Client: My target is a GntR family transcriptional regulator: MTGSIRLPKMAELVALELRRRIVRGELAEGDALPAEPQLMAEFSVSRPTLREAFRVLESEKLISIRRGARGGARVHIPDGSVVARYAGLILEHRSATLQDVYAARTVIEAPCAGLLAGRRTVGDLDRLRAALAEAEALIGDPSAFIRAHLRFHALVVELSGNQTLIVLNGMVRDIIDRANWSHVDLDAGTEANVRANLSGLRAHVRLVELVAAGDREGAVRVWRTHLEKAHEYLLGTKPMATVLDLLR

The starting minibinder is: MKFSFSDFHKYLSDEDLERIVKRFARIYGMSEERARKSLNRAASNLKNPSTLKLFAEYFFDLIKDDEDFRV

The two are predicted to dock like this:
């Protein structure tokens, strides 16, 4: 062994145990950690040592710390957005375009529609129909419609039941959202925008019908085509294939 | 200007509008009464006559698709 073995500091051990509780679900999203005096007693550590462990967990996005009367450490269960920032930096270094990221989204998300069709329940259909009705009601309000549209897409992935695809899709979606944040939506409410939104609703209706019928191959095909058309529209409304800029 | 679902009479017959309500209720798994309320809400969010026409075309396509699957 080159160099000496370093014994773990107490802060590292405290962080390791709290991390284990969070990741294994012993502490749930939004839960408060036990009060600092309680944790100090439990781990037999000083307050500075406990605070050092908290800084590690906060840097890992596993807790957030709030000050004041409602202060304390709150648990956050990791999802795909946790890795999206670093993935975005890597993609920018590799000169990935927004078109490149959209293509990857299609490869991840379209099979989720097929998985959903093959495993759907009555409750899944109820949720899909409710999300569809919400989007339909909002078609005349472009900003509200976009959010409802995104919720429907997220629901398709969630109900696929594949945890890996859910995490990967979450990462890719966060990258897309960050890229689009830097752009002004100049087409909202235009005739072209309304036509694109209505075309998308028609595809959503068709997907729900295919899922209800258990038609896996049809669901994949419809969803792939829908995603490809949506991406063509979105890229066509922005000058040039945009380079991802996540260093702002 | 605000629109209601009844404003679609400019482009669609009473029969077509009733079929749209029934199709919407079936697609979304709701009663016809709730479907009418939802369609009215969607219409009230529209802002100009050209958008109203586009939405009417969308509704017509929905009932036309239903007929195409009745073989």
């Amino acid at each position: 062994m080159t160099g000496s073995i370093r014994l773990p500091k107490m802060a590292e051990l405290v962080a390791l145990e709290l991390r284990r509780r969070i990741v294994r679900g012993e502490l749930a999203e939004g839960d408060a950690l036990p009060a600092e005096p309680q944790l100090m007693a439990e781990f037999s550590v000083s307050r500075p040592t406990l605070r050092e462990a908290f800084r590690v967990l906060e840097s890992e996005k596993l807790i957030s710390i709030r000050r004041g009367a409602r202060g304390g450490a709150r648990v956050h269960i990791p999802d795909g957005s946790v890795v999206a920032r670093y993935a975005g930096l890597i993609l920018e270094h590799r000169s990935a375009t927004l078109q490149d990221v959209y293509a990857a989204r299609t490869v991840i998300e379209a099979p989720c529609a097929g998985l959903l069709a093959g495993r759907r329940t009555v409750g899944d259909l109820d949720r899909l129909r409710a999300a569809l009705a919400e989007a339909e009601a909002l078609i005349g309000d472009p900003s509200a419609f976009i959010r409802a549209h995104l919720r429907f897409h997220a629901l398709v992935v969630e109900l696929s039941g594949n945890q890996t695809l859910i995490v990967l899709n979450g990462m890719v979606r966060d990258i897309i959202d960050r890229a689009n944040w830097s752009h002004v939506d100049l087409d909202a409410g235009t005739e072209a925008n309304v036509r694109a939104n209505l075309s998308g609703l028609r595809a959503h209706v068709r997907l729900v019908e295919l899922v209800a019928a258990g038609d896996r191959e049809g669901a994949v095909r419809v969803w792939r085509t829908h995603l490809e058309k949506a991406h063509e529209y979105l890229l066509g409304t922005k000058p040039m294939a945009t380079v991802l800029d996540l260093l702002r | 200007m605000k629109f209601s679902f009844s404003d679609f009479h400019k482009y669609l017959s009473d029969e077509d509008l009733e079929r749209i309500v029934k199709r919407f209720a079936r697609i979304y798994g709701m009663s016809e009464e709730r479907a009418r309320k939802s369609l009215n809400r969607a219409a009230s969010n529209l802002k100009n006559p050209s958008t109203l026409k586009l939405f009417a075309e969308y509704f017509f396509d929905l009932i036309k698709d239903d007929e195409d699957f009745r073989v």

How does it sit?

Consultant: Every structure and outcome here is a computed view of the interface, not a lab measurement. The binder's Phe24, Ile27 and Tyr28, on helix 2, cover target Leu132, Ala133, Glu136 and Val205. Helix 3 meets target Ala137 and Gly140. Helix 4 lays Leu54, Phe55 and Tyr58 along the target helix bearing Val194 and Leu198.

Client: Say we engineer Arg23 to Gln, Ala42 to Asn and Tyr58 to Arg into the binder. Gain, loss or no real change?

Consultant: A predicted loss. Originally, Arg23 pairs with target Glu209, Ala42 touches target Ala137, and Tyr58 hydrogen-bonds to target Glu136 while lying against Leu198, Leu201 and Arg202. The variant has no reliable placement, and the blame cannot be divided.

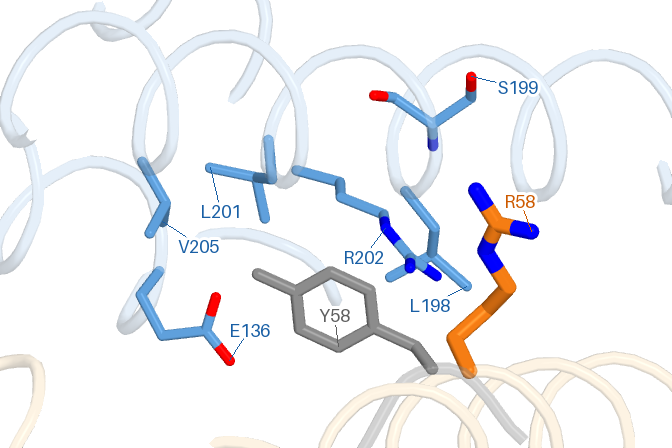
Binder Tyr58 to Arg, old side chain gray and new orange, with target residues including Glu136, Leu198 and Arg202 in blue. In every panel, a dashed line is a polar contact in that particular model; some don't hold up in repeat predictions, and the text doesn't count them.

Client: With Ile27 to Lys and Phe55 to His, is the binder tighter or looser?

Consultant: Looser, as modelled, with no dependable pose. Ile27 normally rests on target Val205, and Phe55 on target Ile139 and Leu198. Polar side chains may suit these greasy surfaces poorly, though neither replacement is isolated.

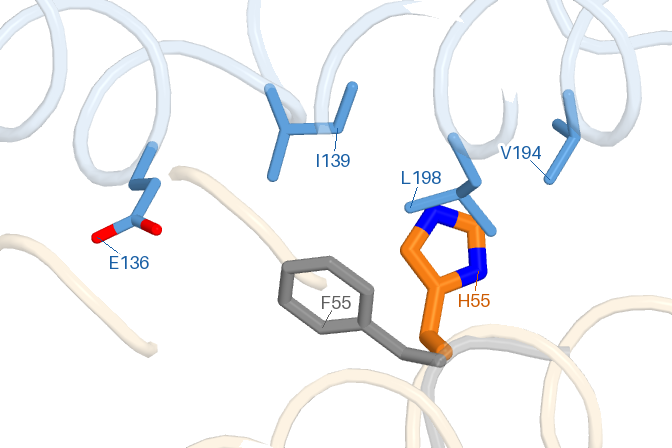
Binder Phe55 to His, with target Ile139, Val194 and Leu198.

Client: Should Met30 to Val with Tyr58 to Trp be avoided?

Consultant: Yes, predicted binding drops. Met30, in a loop, only grazes target Ala133, whereas Tyr58 is closely surrounded. Tryptophan may be too bulky there, but the variant's placement is too uncertain to tell.

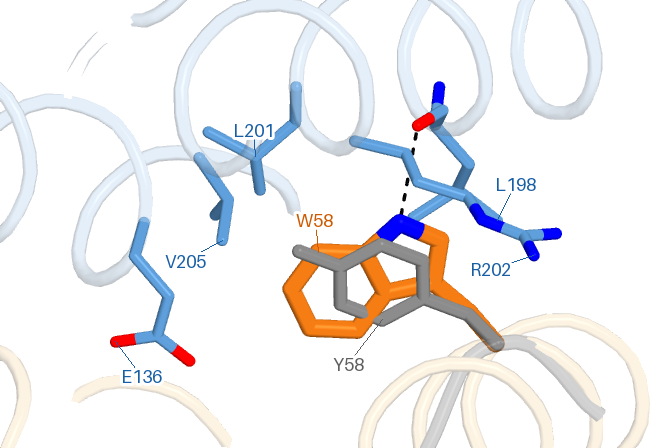
Binder Tyr58 to Trp, with target Glu136, Leu198, Leu201 and Arg202.

Client: Tyr28 to Phe with Phe55 to Tyr would impair recognition. True?

Consultant: Not true; predicted recognition stays steady. Phe28 keeps its packing but loses the hydrogen bond to target Glu136, while Tyr55 bonds to that glutamate and its backbone. Binder Ile27 also loses its backbone bond to target Arg129. These changes may cancel, and the starting design remains the incumbent.

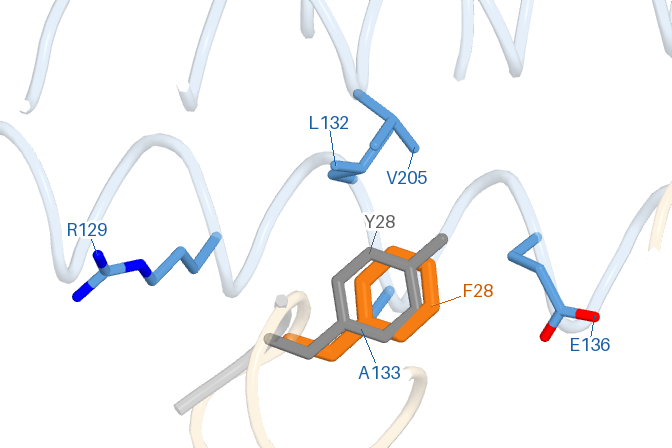
Binder Tyr28 to Phe, with target Leu132, Ala133 and Glu136.

Client: Do Tyr28 to Phe, Phe59 to Leu and Asp61 to Glu improve affinity?

Consultant: Yes, predicted affinity improves greatly, and all three carry forward. Phe28 stays on target Leu132 and Ala133 without the bond to Glu136, against which binder Phe55 now packs. On helix 4, Leu59 skims target Glu136 like its predecessor, and Glu61 gives up the aspartate's salt bridge to target Arg202. These contacts do not readily explain so large a gain.

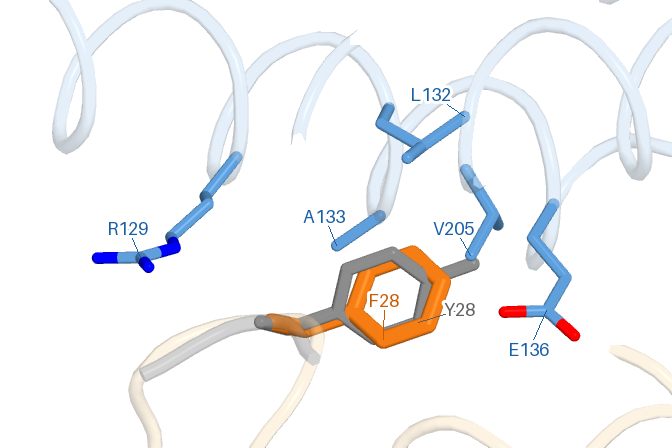
Binder Tyr28 to Phe, with target Arg129, Leu132, Ala133 and Glu136.

Client: What does Leu39 to Ile do to the strength of the complex?

Consultant: It is predicted to strengthen it, making a new incumbent. Neither side chain at this helix 3 position keeps contact with the target, so the benefit may come indirectly, through the binder's own packing.

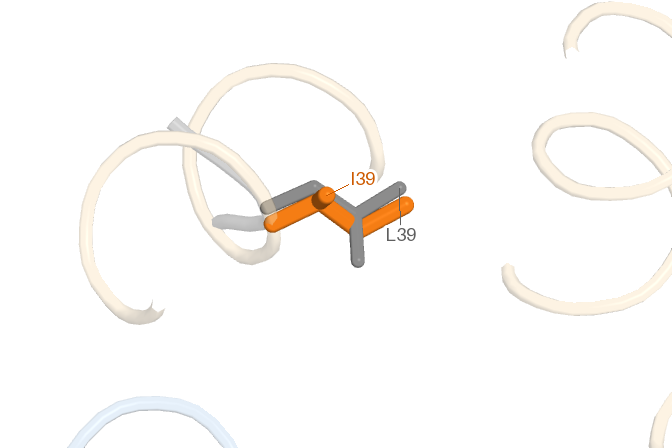
Binder Leu39 to Ile, with no target residue near enough to draw.

Client: Say we introduce Ile27 to Tyr and Tyr58 to Lys. Gain, loss or no change?

Consultant: A large predicted loss, with no trustworthy pose. The incumbent's Ile27 fits against target Val205, and its Tyr58 against target Glu136, Leu198, Leu201 and Arg202. A ring may crowd the first site, and a flexible, charged lysine may fill the second poorly.

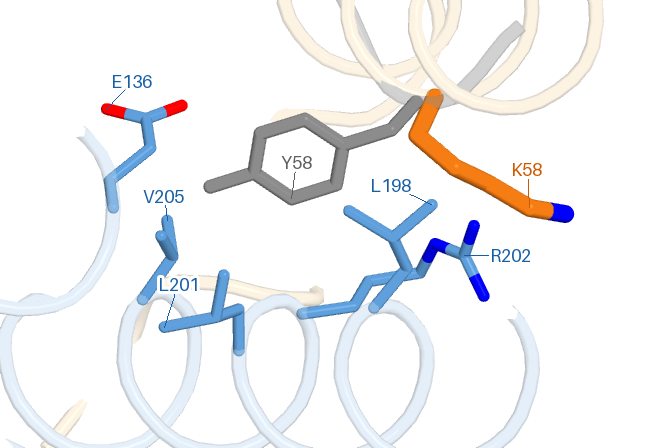
Binder Tyr58 to Lys, overlaid on the earlier pose, with target Glu136, Leu198 and Arg202.

Client: Tighter or looser with Tyr58 to Asn and Leu62 to Glu?

Consultant: Far looser, by prediction, and the binder cannot be placed reliably. Asparagine is probably too small to reproduce the ring's packing. Leu62, a turn along helix 4, has no lasting target contact in the incumbent, but a charge there could also contribute.

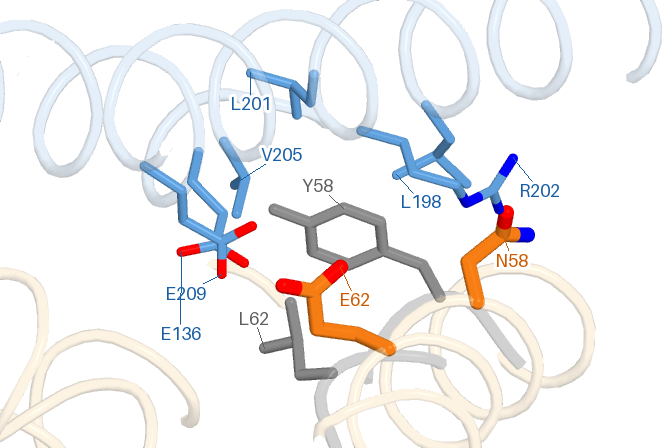
Binder Tyr58 to Asn and Leu62 to Glu, overlaid on the earlier pose, with target Leu198, Arg202 and Val205.

Client: Should I avoid Phe28 to Arg with Glu61 to Gln?

Consultant: Yes, computed binding drops. Arg28 keeps the contact with target Leu132 and forms a salt bridge with Glu136, but leaves Ala133. Gln61 engages target Arg202 more fully, and salt bridges appear elsewhere, yet binder Asn45 and Phe55 lose some packing. Added charge pairs apparently do not repay a poorer fit.

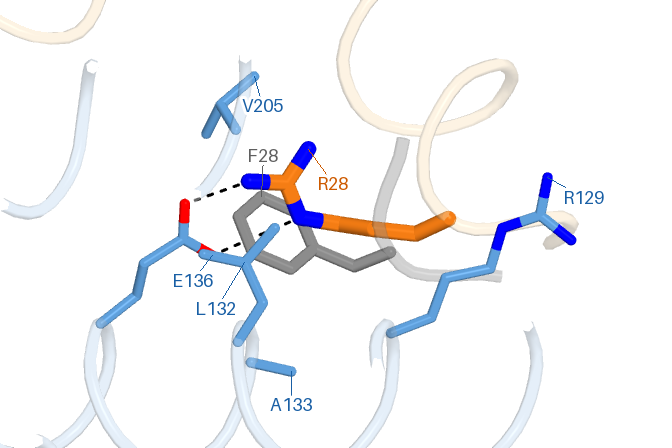
Binder Phe28 to Arg, with target Leu132, Ala133 and Glu136.

Client: Ile27 to Arg with Leu54 to Phe would impair recognition. True?

Consultant: True, predicted recognition suffers badly. Arg27 keeps isoleucine's contacts and adds a salt bridge to target Glu136. However, Phe54 loses leucine's contact with target Val194, and binder Arg23 parts from target Glu209. Either larger side chain might be shifting the interface.

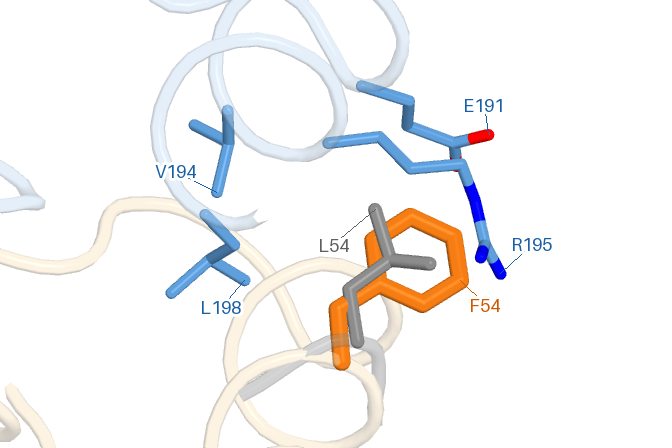
Binder Leu54 to Phe, with target Glu191, Val194 and Arg195.

Client: Does Leu59 to His improve affinity?

Consultant: No, expected affinity drops. Histidine hydrogen-bonds to target Glu136, which leucine merely brushes. Despite other new contacts, binder Arg41 and Asn45 lose their hold on target Ala137, and binder Phe55 leaves target Leu198. Accommodating the new bond seems to disturb the surrounding fit.

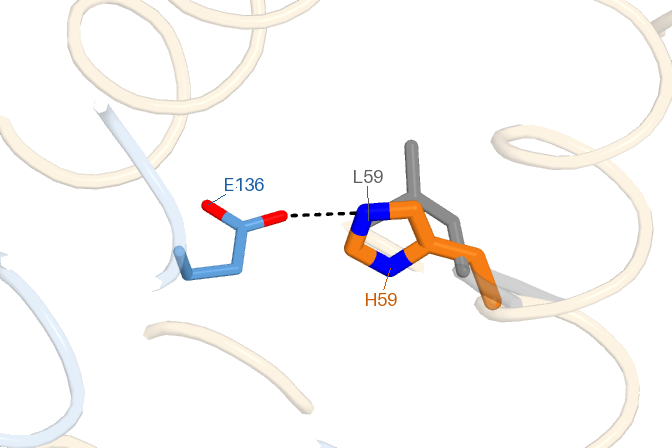
Binder Leu59 to His, with target Glu136.

Client: What do Phe24 to Ser and Ser38 to Val do to the complex?

Consultant: They strengthen it in the prediction, and both join the incumbent. Ser24 gives up the ring's contact with target Glu136, and binder Ile27 loses its backbone bond to target Arg129. On helix 3, Val38 settles onto target Ala133 and Ala137, which serine hardly reaches. Covering those small nonpolar residues plausibly helps, though this trial cannot credit either replacement alone.

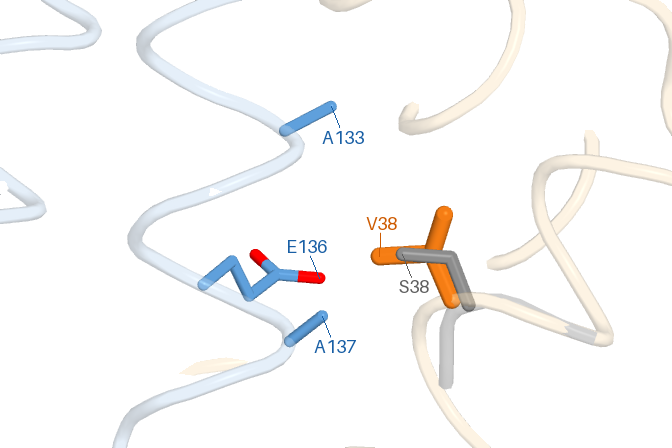
Binder Ser38 to Val, with target Ala133, Glu136 and Ala137.

Client: Say we make Arg26 to Tyr, Leu54 to Glu and Phe55 to His. Gain, loss or no change?

Consultant: No real change is predicted, so the incumbent stays. Position 26, on helix 2, still only skims target Arg129. Glu54 trades packing for a salt bridge with target Arg195, but sits near the like charge of Glu191. His55 trades packing for a hydrogen bond to target Glu136, while binder Tyr58 loses its own. Gains and costs may balance.

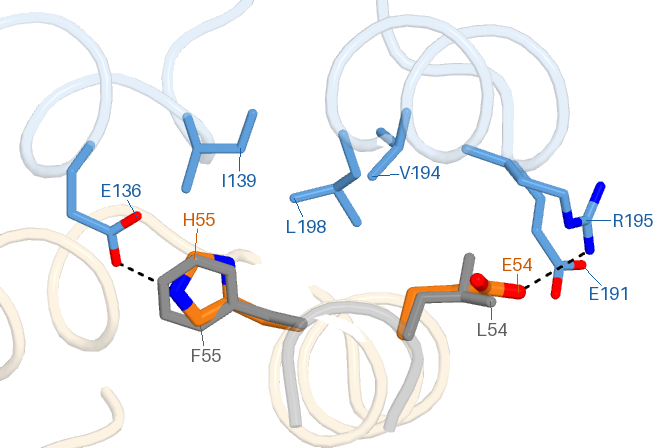
Binder Leu54 to Glu and Phe55 to His, with target Glu136, Ile139, Glu191 and Arg195.

Client: Is Leu54 to Ala alone tighter or looser?

Consultant: Neither; modelled affinity about matches the incumbent, which stays. Alanine touches target Arg195 instead of Glu191 and Val194, and binder Glu57 gains a salt bridge to that arginine. Leucine's bulk appears dispensable.

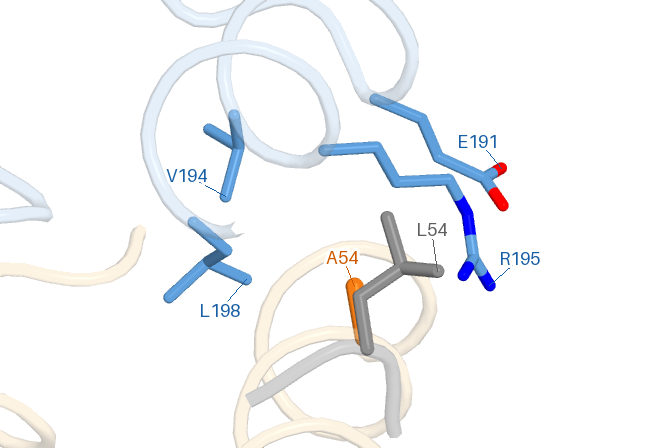
Binder Leu54 to Ala, with target Glu191, Val194 and Arg195.

Client: Should Tyr11 to Phe, Asp14 to Pro and Leu54 to Ala together be avoided?

Consultant: Not necessarily; the set is predicted to be neutral, though it is not kept. Binder positions 11 and 14, on helices 1 and 2, make no persistent target contact before or after. Ala54 and Glu57 again meet target Arg195.

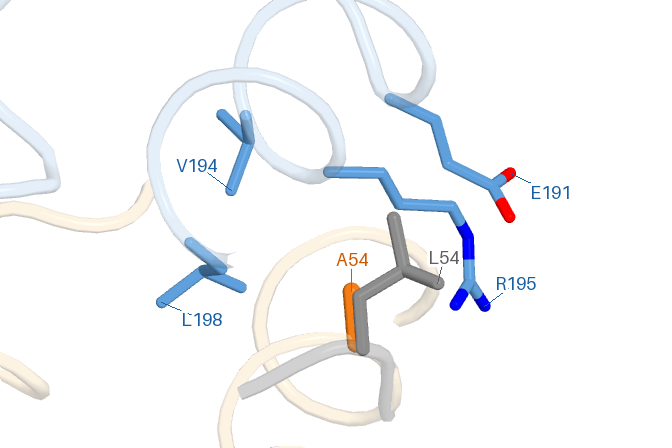
Binder Leu54 to Ala, with target Val194, Arg195 and Leu198.

Client: Arg41 to Tyr with Phe55 to Glu would impair recognition. True?

Consultant: True, predicted recognition is severely impaired, with no convincing pose. The incumbent's Arg41, on helix 3, leans on target Ala137, and its Phe55 on target Glu136, Ile139 and Leu198. Glutamate would bring negative charge to an acidic and greasy patch, a plausible cause, though Tyr41 may share the blame.

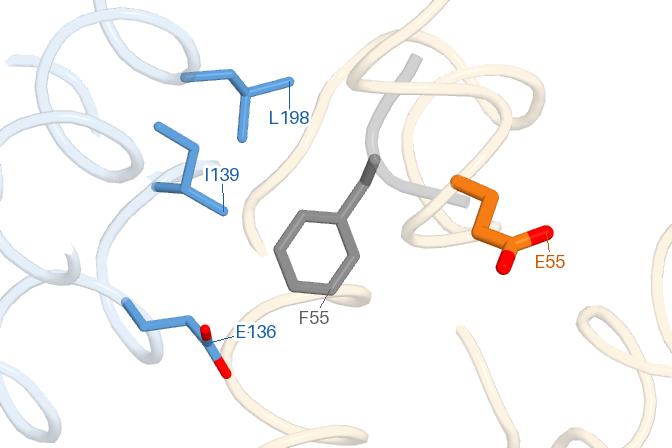
Binder Phe55 to Glu, overlaid on the earlier pose, with target Glu136, Ile139 and Leu198.

Client: Which design comes out best?

Consultant: The one carrying Phe24 to Ser, Tyr28 to Phe, Ser38 to Val, Leu39 to Ile, Phe59 to Leu and Asp61 to Glu. Its interface is confidently modelled, and it is predicted to bind far better than the start: MKFSFSDFHKYLSDEDLERIVKRSARIFGMSEERARKVINRAASNLKNPSTLKLFAEYLFELIKDDEDFRV

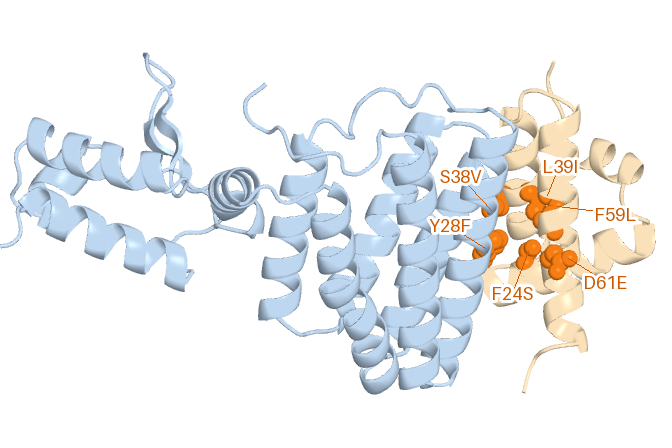
The final complex, target pale blue and binder pale orange, with side chains that differ from the start as orange spheres.

Client: So what does this target want from a binder?

Consultant: The predictions favor fitted, largely nonpolar packing: binder Ile27 on target Val205, Phe28 on target Leu132 and Ala133, Val38 on target Ala133 and Ala137, and Tyr58 on target Leu198 and Leu201. Every trial replacing Ile27 or Tyr58 fares worse, though always alongside other replacements. Binder position 55 seems to want a ring, with tyrosine and histidine tolerated in some combinations, while position 54 can be small. Binder Arg23 and Asn45 add polar links to target Glu209 and the Ala137 backbone.

The predictions disfavor histidine at binder position 59, and combinations with arginine at 28, phenylalanine at 54 or glutamate at 55. A new bond to target Glu136 does not appear worth sacrificing packing for.